# Substitutions in a nanobody designed against a plant 3'(2'),5'-bisphosphate nucleotidase

The starting design is a 123-residue nanobody (VHH) that has no reliably defined position on its target, a 3'(2'),5'-bisphosphate nucleotidase from Pentapetalae. All structures and effects on binding described here come from computational prediction, not from measurement.

Target sequence: MEPLHRKNKPISWLKSAIPVRVSSVDNPALATFCEPVEKSNSSHSFTAGLAHSVGLRKEPLRVYSMVKYAAIARGDAEIFMKFARTGYKEKIWDHAAGVIIIEKAGGVVTDAGGSRLDFSKGMFLEDLDRGIIACCGAKLHERIVGAVDASWNSSSL

Starting nanobody sequence: QVQLQESGGGLVQAGGSLRLSCTASGRTDYVLSSGWFRQAPGKDREFVAAIRWYLGKTDNAGSVKGRFTISRDNAKNTVYLQMNSLKPEDTAVYYCAASNSYKIREERLYLYWGQGTQVTVSS

Predicted complex (target, then binder):
């Protein structure tokens, strides 16, 4: 049971403000991206270069995996990016609930190639293209995926 | 479920123009891109043009570049193919398709298809 103390705001206070929903920011210069703190699960140098190429000006928010989709759902960040190492397999339980929350709130989640995630293939996300990109809205999401296409093609040569 | 309805096909003389429309209904919140494909009698279906829904980035097959323009009206969930300078070689059934991917040239990723509309270009 959670402590009953003043750190936990009553549910009625949250309902009396506005519905929780993703940020409406679609200007890259005003957007904040988040990424895993674990360097083994993300190349921070690649995401920094990608952020620069898209025009993101704000410093990244580095989060543990439990926070990633919640940060977008609350509006603390507009973008989540994760580019897994070759051979890493994403487990469905790390993603399924968060993806639903983001999509219901008006956001978009795909792999880095721009295809939506497929949760029907067992405990791992199979056929995942390079990584995962989640955004608060579709315009920003499309910009990020487009920048990945440009960066990945040049770096693979 | 996404349903796609094409319209605007017909008979036109060479050099003429047609505008095809494709209206999407149903679970369109999952759609990320739309495309037009065509199939002439006795030939394989081929890519014509595609558009990413939200920023409007487009791609055209080389054979129609400069003559066909794909566009989208976000408010109406409708994609258009403006076909100018039509040639008899453009005669085909034109299919609208929708995808939940930004990979707009990959036909296999288009999950929803219209019934097709006939375009006939007479010489």
């Amino acid at each position: 049971m959670e402590p009953l103390h003043r750190k936990n705001k009553p549910i009625s206070w949250l309902k009396s403000a506005i519905p929780v929903r993703v940020s409406s920011v679609d200007n890259p210069a005003l957007a904040t991206f988040c990424e895993p703190v674990e360097k083994s699960n993300s190349s921070h140098s690649f995401t920094a270069g990608l952020a620069h190429s898209v025009g993101l000006r704000k410093e990244p928010l580095r989060v543990y995996s439990m926070v990633k989709y919640a940060a977008i759902a609350r509006g603390d960040a507009e973008i989540f990016m994760k580019f897994a190492r070759t051979g890493y397999k994403e487990k469905i339980w790390d993603h399924a609930a968060g993806v639903i929350i983001i999509e219901k709130a008006g956001g978009v989640v795909t792999d880095a190639g721009g295809s939506r995630l497929d949760f029907s293939k067992g405990m791992f996300l199979e056929d995942l293209d390079r990584g995962i990109i989640a955004c608060c809205g579709a315009k920003l999401h499309e910009r990020i995926v487009g920048a990945v296409d440009a960066s990945w093609n040049s770096s693979s040569l | 479920q996404v349903q796609l309805q094409e319209s605007g096909g017909g008979l036109v003389q060479a050099g003429g123009s047609l505008r095809l429309s494709c209206t999407a209904s149903g679970r369109t919140d999952y759609v990320l891109s739309s495309g037009w494909f065509r199939q002439a009698p006795g030939k394989d279906r081929e890519f014509v043009a595609a558009i990413r829904w939200y920023l409007g980035k487009t791609d055209n097959a080389g054979s129609v570049k400069g003559r066909f323009t794909i566009s989208r009206d976000n408010a109406k969930n409708t994609v258009y193919l403006q076909m100018n300078s039509l040639k008899p070689e453009d005669t085909a059934v034109y299919y609208c398709a929708a995808s939940n991917s930004y990979k707009i040239r990959e036909e296999r990723l288009y999950l929803y298809w219209g019934q097709g509309t006939q375009v006939t270009v007479s010489s």

Residues are numbered sequentially along each chain, not by an antibody scheme. Each mutant is made from, and compared with, the best design so far, called the parent.

## The three CDR loops

Y30V+L55K+Y102L, with a substitution in each CDR, is predicted to impair binding. Tyrosines in CDR1 and CDR3 become smaller aliphatic residues, and a CDR2 leucine becomes a positively charged lysine. Neither parent nor mutant is placed reliably on the target, so the decline cannot be traced to a contact. The starting design remains the parent.

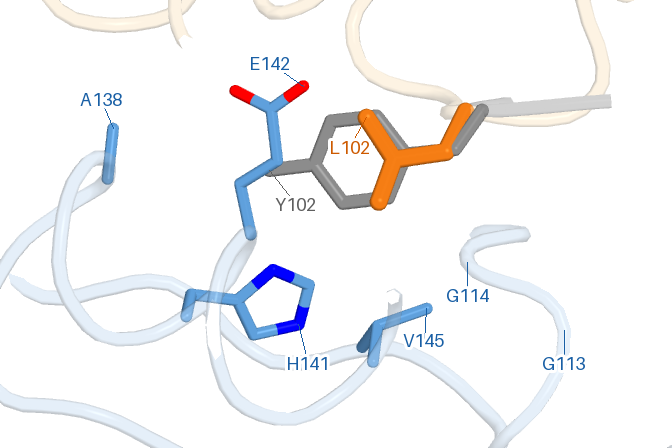
Y102L is shown with target Gly113, Gly114, Glu142 and Val145, with the old side chain in gray, the new one in orange and target residues in blue. The close-ups each come from a single predicted structure, whose polar contacts are dashed; the text follows the consensus of the predictions, so the two can differ.

Y30F+L55E+K57H comes out behind in the prediction and is dropped. It removes the hydroxyl of binder Tyr30 and makes CDR2 more negative, both by adding a glutamate and by removing a lysine. The docking stays uncertain, leaving the cause unknown.

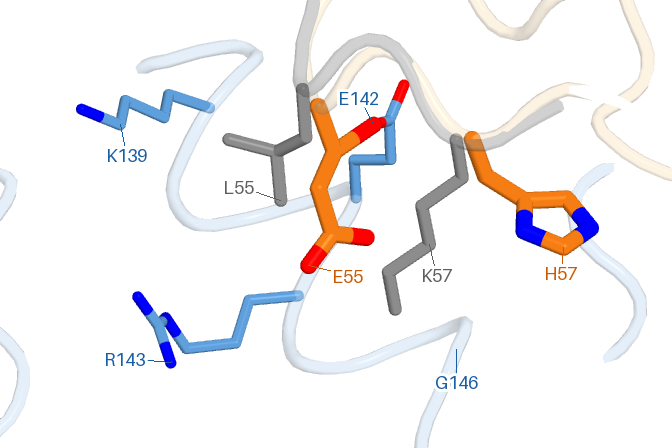
L55E and K57H appear with target Lys139, Glu142, Arg143 and Gly146.

With L55P+G56R+N100F, predicted binding is weaker, and the parent is kept. Adding a proline and removing the adjacent glycine would restrict the CDR2 backbone, while CDR3 exchanges an amide for an aromatic ring. Loop strain is conceivable, but there are no dependable contacts to support that reading.

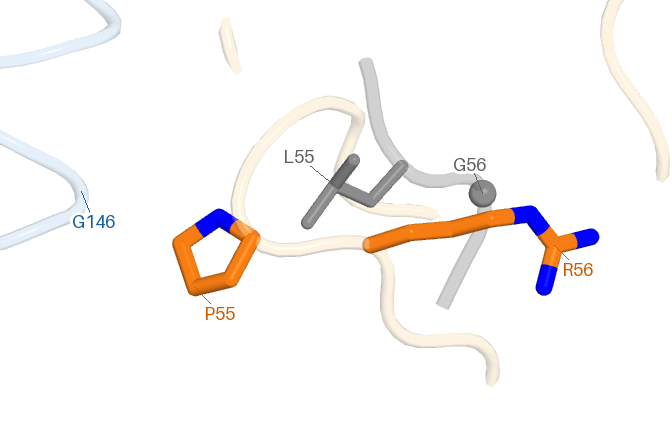
L55P and G56R are drawn with target Gly146, with the parent superimposed on the mutant's pose.

R52S+Y54W+Y102R is expected to hurt and is not retained. In CDR2 an arginine shrinks to serine and an aromatic side chain grows, while CDR3 trades a ring for a positive charge. Without a settled orientation on the target, these effects cannot be told apart.

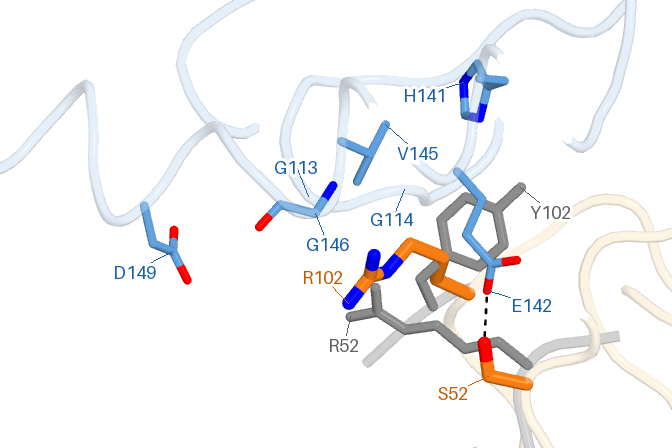
Y102R and R52S are shown with target Gly114, His141, Glu142, Val145 and Asp149.

## Positions 30 and 103

Y30R leaves predicted binding about the same. A long, positively charged side chain replaces the CDR1 tyrosine, but the nanobody still finds no definite site. The parent is unchanged.

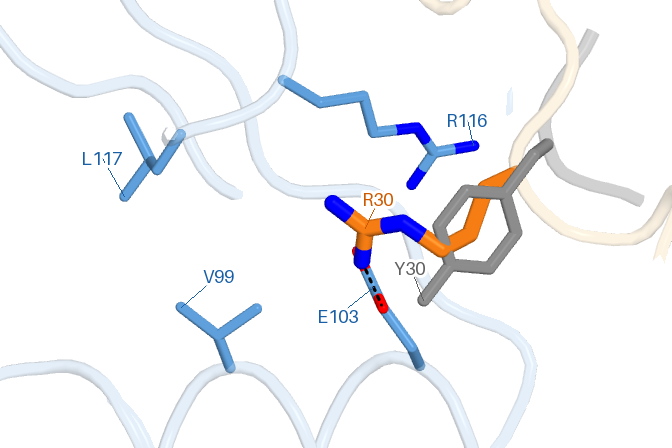
Y30R appears with target Val99, Glu103, Arg116 and Leu117.

The K103H mutant is a poorer predicted binder, so CDR3 keeps its lysine. Histidine is shorter and mostly uncharged at neutral pH. The loss of charge or reach may matter, although both complexes are too uncertain to identify a partner on the target.

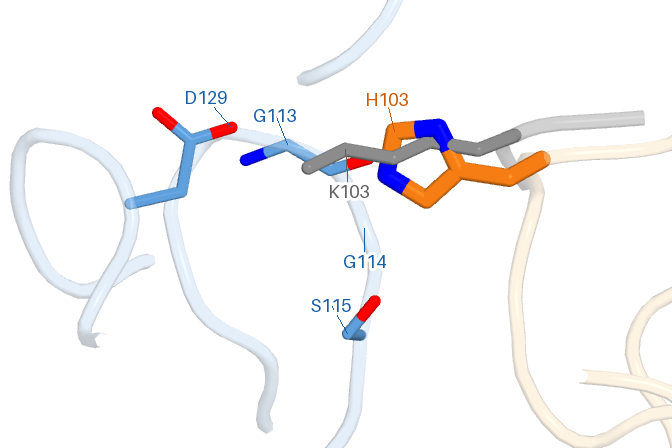
K103H is drawn with target Gly113, Gly114, Ser115 and Asp129.

## CDR2 and CDR3

L55Y+N100Q+Y102K is predicted to impair binding and is set aside. CDR2 gains an aromatic ring, while CDR3 receives a longer amide and a lysine in place of its Tyr102. The placement is unreliable before and after, so contacts offer no explanation.

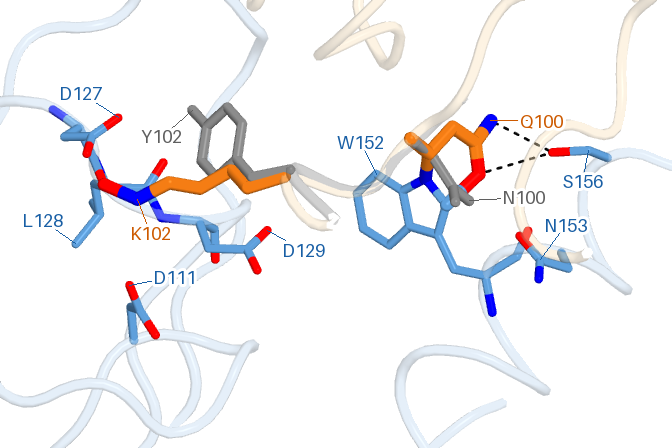
Y102K and N100Q are shown with target Asp111, Asp127, Asp129 and Trp152, with the parent superimposed on the mutant's pose.

Predicted binding is weaker for G56N+S101T+Y102W, and the starting design stays the parent. Each substitution adds bulk, at the CDR2 glycine and at adjacent CDR3 positions. No well-defined complex emerges, and no single substitution can be blamed.

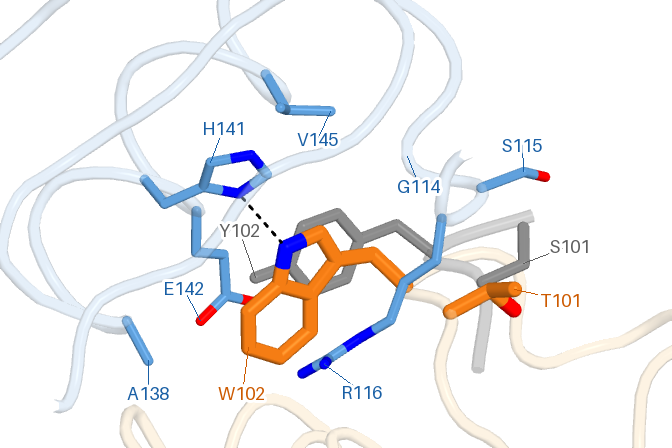
Y102W and S101T appear with target Gly114, Ser115, Arg116, Glu142 and Val145.

R52S alone comes out far ahead in the prediction and becomes the parent. The nanobody now takes a defined position, in which its Ser52 in CDR2 forms a hydrogen bond with Glu142 on a target helix. Arginine might seem the natural partner for a glutamate, but the result suggests that it is too large here, whereas a short hydroxyl side chain lets the loop approach. The same substitution was present in R52S+Y54W+Y102R, so Y54W, Y102R or their combination evidently cancels its benefit.

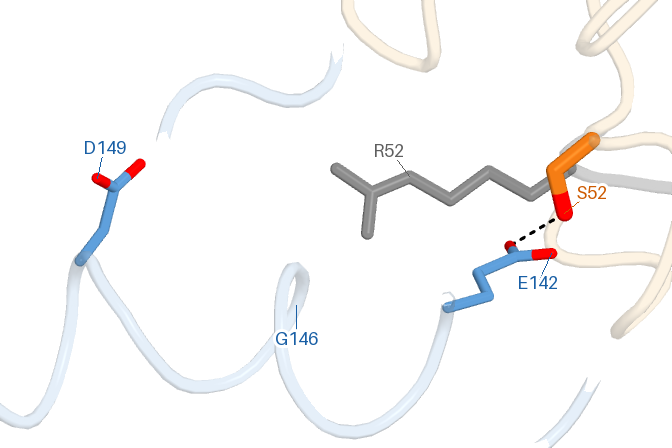
R52S is drawn with target Glu142, Gly146 and Asp149.

## The target loop around Arg116

Y30R+N100E+E106V is predicted to improve binding, and all three substitutions are carried forward. In the parent, binder Tyr30 makes a backbone hydrogen bond with target Arg116. Arg30 preserves that bond, adds a salt bridge to target Glu103 and lies against Arg116 despite their like charges. Binder Glu100, like the asparagine before it, rests against Arg116 and pairs with it backbone to backbone. Position 106 in CDR3 has no persistent target contact as either glutamate or valine.

The salt bridge is a plausible source of the gain, and Glu100 may ease the repulsion between the arginines. The substitutions are not separated in this background, however, and Y30R alone made no clear difference in the starting design.

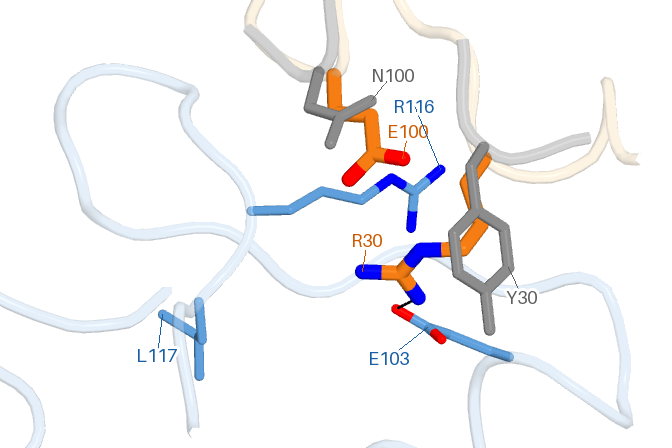
N100E and Y30R are shown with target Glu103, Arg116 and Leu117.

## The target helix around Glu142

The S52L+L55G+L109F mutant is a far poorer predicted binder and is discarded. Binder Leu52 touches target Glu142 but has no hydroxyl to replace the serine's hydrogen bond. Leu55 in the parent lies against target Lys139, Glu142 and Arg143, whose aliphatic stems can offer a nonpolar surface, whereas Gly55 keeps only the backbone hydrogen bond to Glu142. The neighboring binder Tyr54 also loses its contact with Lys139 and its backbone hydrogen bond to Glu142. Position 109 in CDR3 only grazes target Ser115 in either form, so the damage probably lies in CDR2.

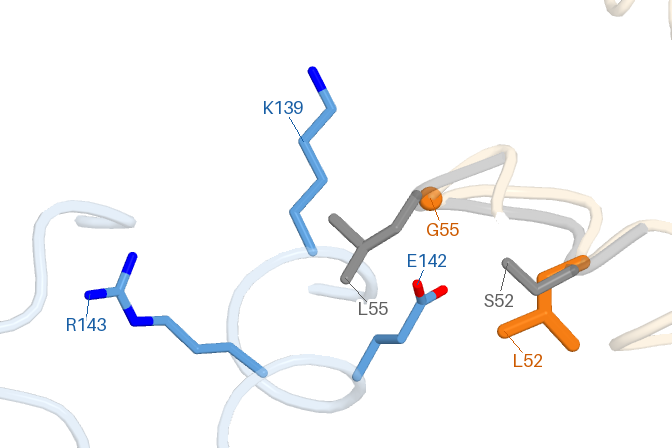
L55G and S52L appear with target Lys139, Glu142 and Arg143.

L32F+Y54S+L55I falls far behind in the prediction, and the parent stands. Before the change, binder Leu32 contacts target Arg116, Tyr54 covers target Ala138 and Lys139, and Leu55 lies along the same helix. Afterward, the nanobody can no longer be placed with confidence. Loss of the Tyr54 ring, crowding by Phe32 or the altered branching of Ile55 could each contribute.

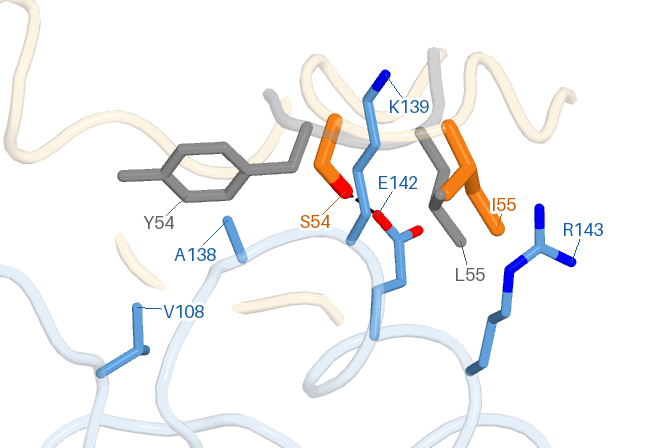
Y54S and L55I are drawn with target Val108, Ala138, Lys139, Glu142 and Arg143.

Y102M is expected to hurt, so the CDR3 tyrosine is retained. Methionine keeps the same partners, pairing through its backbone with target Gly114 and touching Gly114, Glu142 and Val145. The losses occur elsewhere: binder Leu32 and Glu100 no longer rest against target Arg116, and the backbone hydrogen bond from Glu100 disappears. The rigid ring may therefore hold the nanobody in an orientation that flexible methionine cannot maintain.

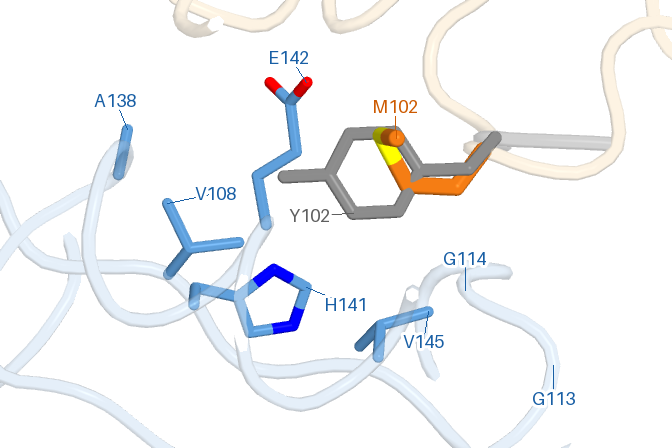
Y102M is shown with target Val108, Gly114, Ala138, His141, Glu142 and Val145.

## CDR1 and CDR3 at the interface margin

V31I makes no appreciable difference to predicted binding and is not adopted. The CDR1 side chain grows by a methylene group, but neither valine nor isoleucine makes lasting contact with the target.

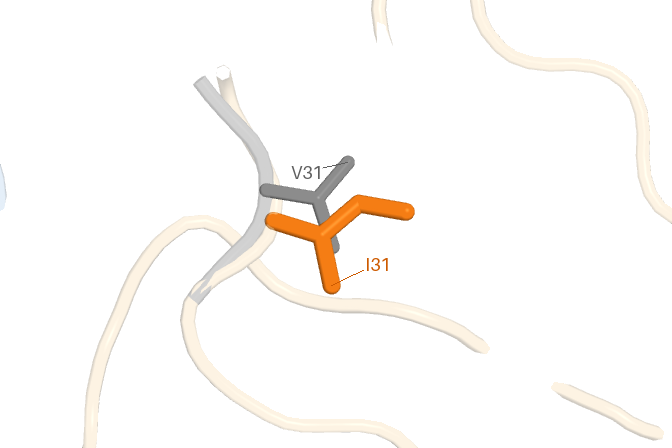
V31I is shown with no target residue near enough to be drawn.

With D29S+V31I+I104L, predicted binding is stronger, and the mutant replaces the parent. Binder position 29 only brushes target Arg116 as either aspartate or serine, and positions 31 and 104 have no stable target contact before or after. Direct contacts thus do not explain the gain. Since V31I alone was neutral, D29S, I104L or the combination is implicated, perhaps through loop conformation.

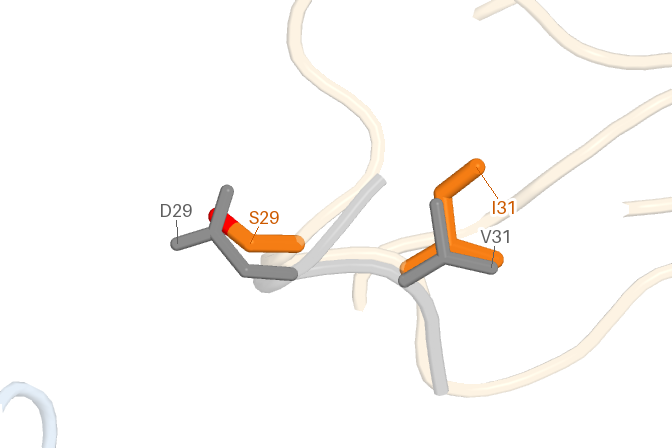
D29S and V31I are shown with no target residue near enough to be drawn.

## The assembled interface

The best design overall carries D29S+Y30R+V31I+R52S+N100E+I104L+E106V. It is a far better predicted binder than the starting design, and its interface is modeled with confidence.

Final nanobody sequence: QVQLQESGGGLVQAGGSLRLSCTASGRTSRILSSGWFRQAPGKDREFVAAISWYLGKTDNAGSVKGRFTISRDNAKNTVYLQMNSLKPEDTAVYYCAASESYKLRVERLYLYWGQGTQVTVSS

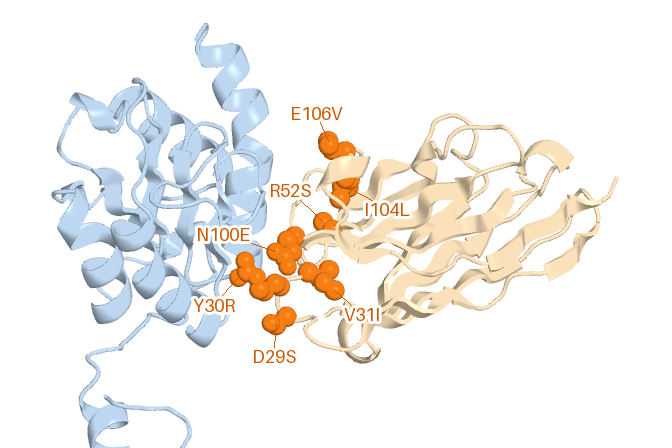
The whole final complex is shown with the target in pale blue, the binder in pale orange and side chains that differ from the start as orange spheres.

The predictions favor a binder that spans the target helix around Glu142 and the target loop from Gly113 to Arg116. Against the helix, binder position 52 appears to need a small hydrogen-bonding side chain, and serine there gives the only gain isolated to a single substitution. Beside it, aromatic Tyr54 covers target Val108, Ala138 and Lys139, while aliphatic Leu55 lies against target Lys139, Glu142 and Arg143.

Along the target loop, binder Glu100 and Tyr102 pair through their backbones with target Arg116 and Gly114, and the tyrosine also reaches the helix. Binder Ser101 hydrogen-bonds to target Ser115, and Leu32 contacts target Val108 and Arg116. Long, positive side chains suit binder positions 30 and 103, where arginine and lysine form salt bridges with target Glu103 and Asp129, respectively.

The predictions disfavor arginine at binder position 52, methionine at 102 and, in the starting background, histidine at 103. They also argue against leucine at 52, shortening Tyr54 or Leu55, and the other replacements tried for Tyr102, although that evidence comes only from combined substitutions.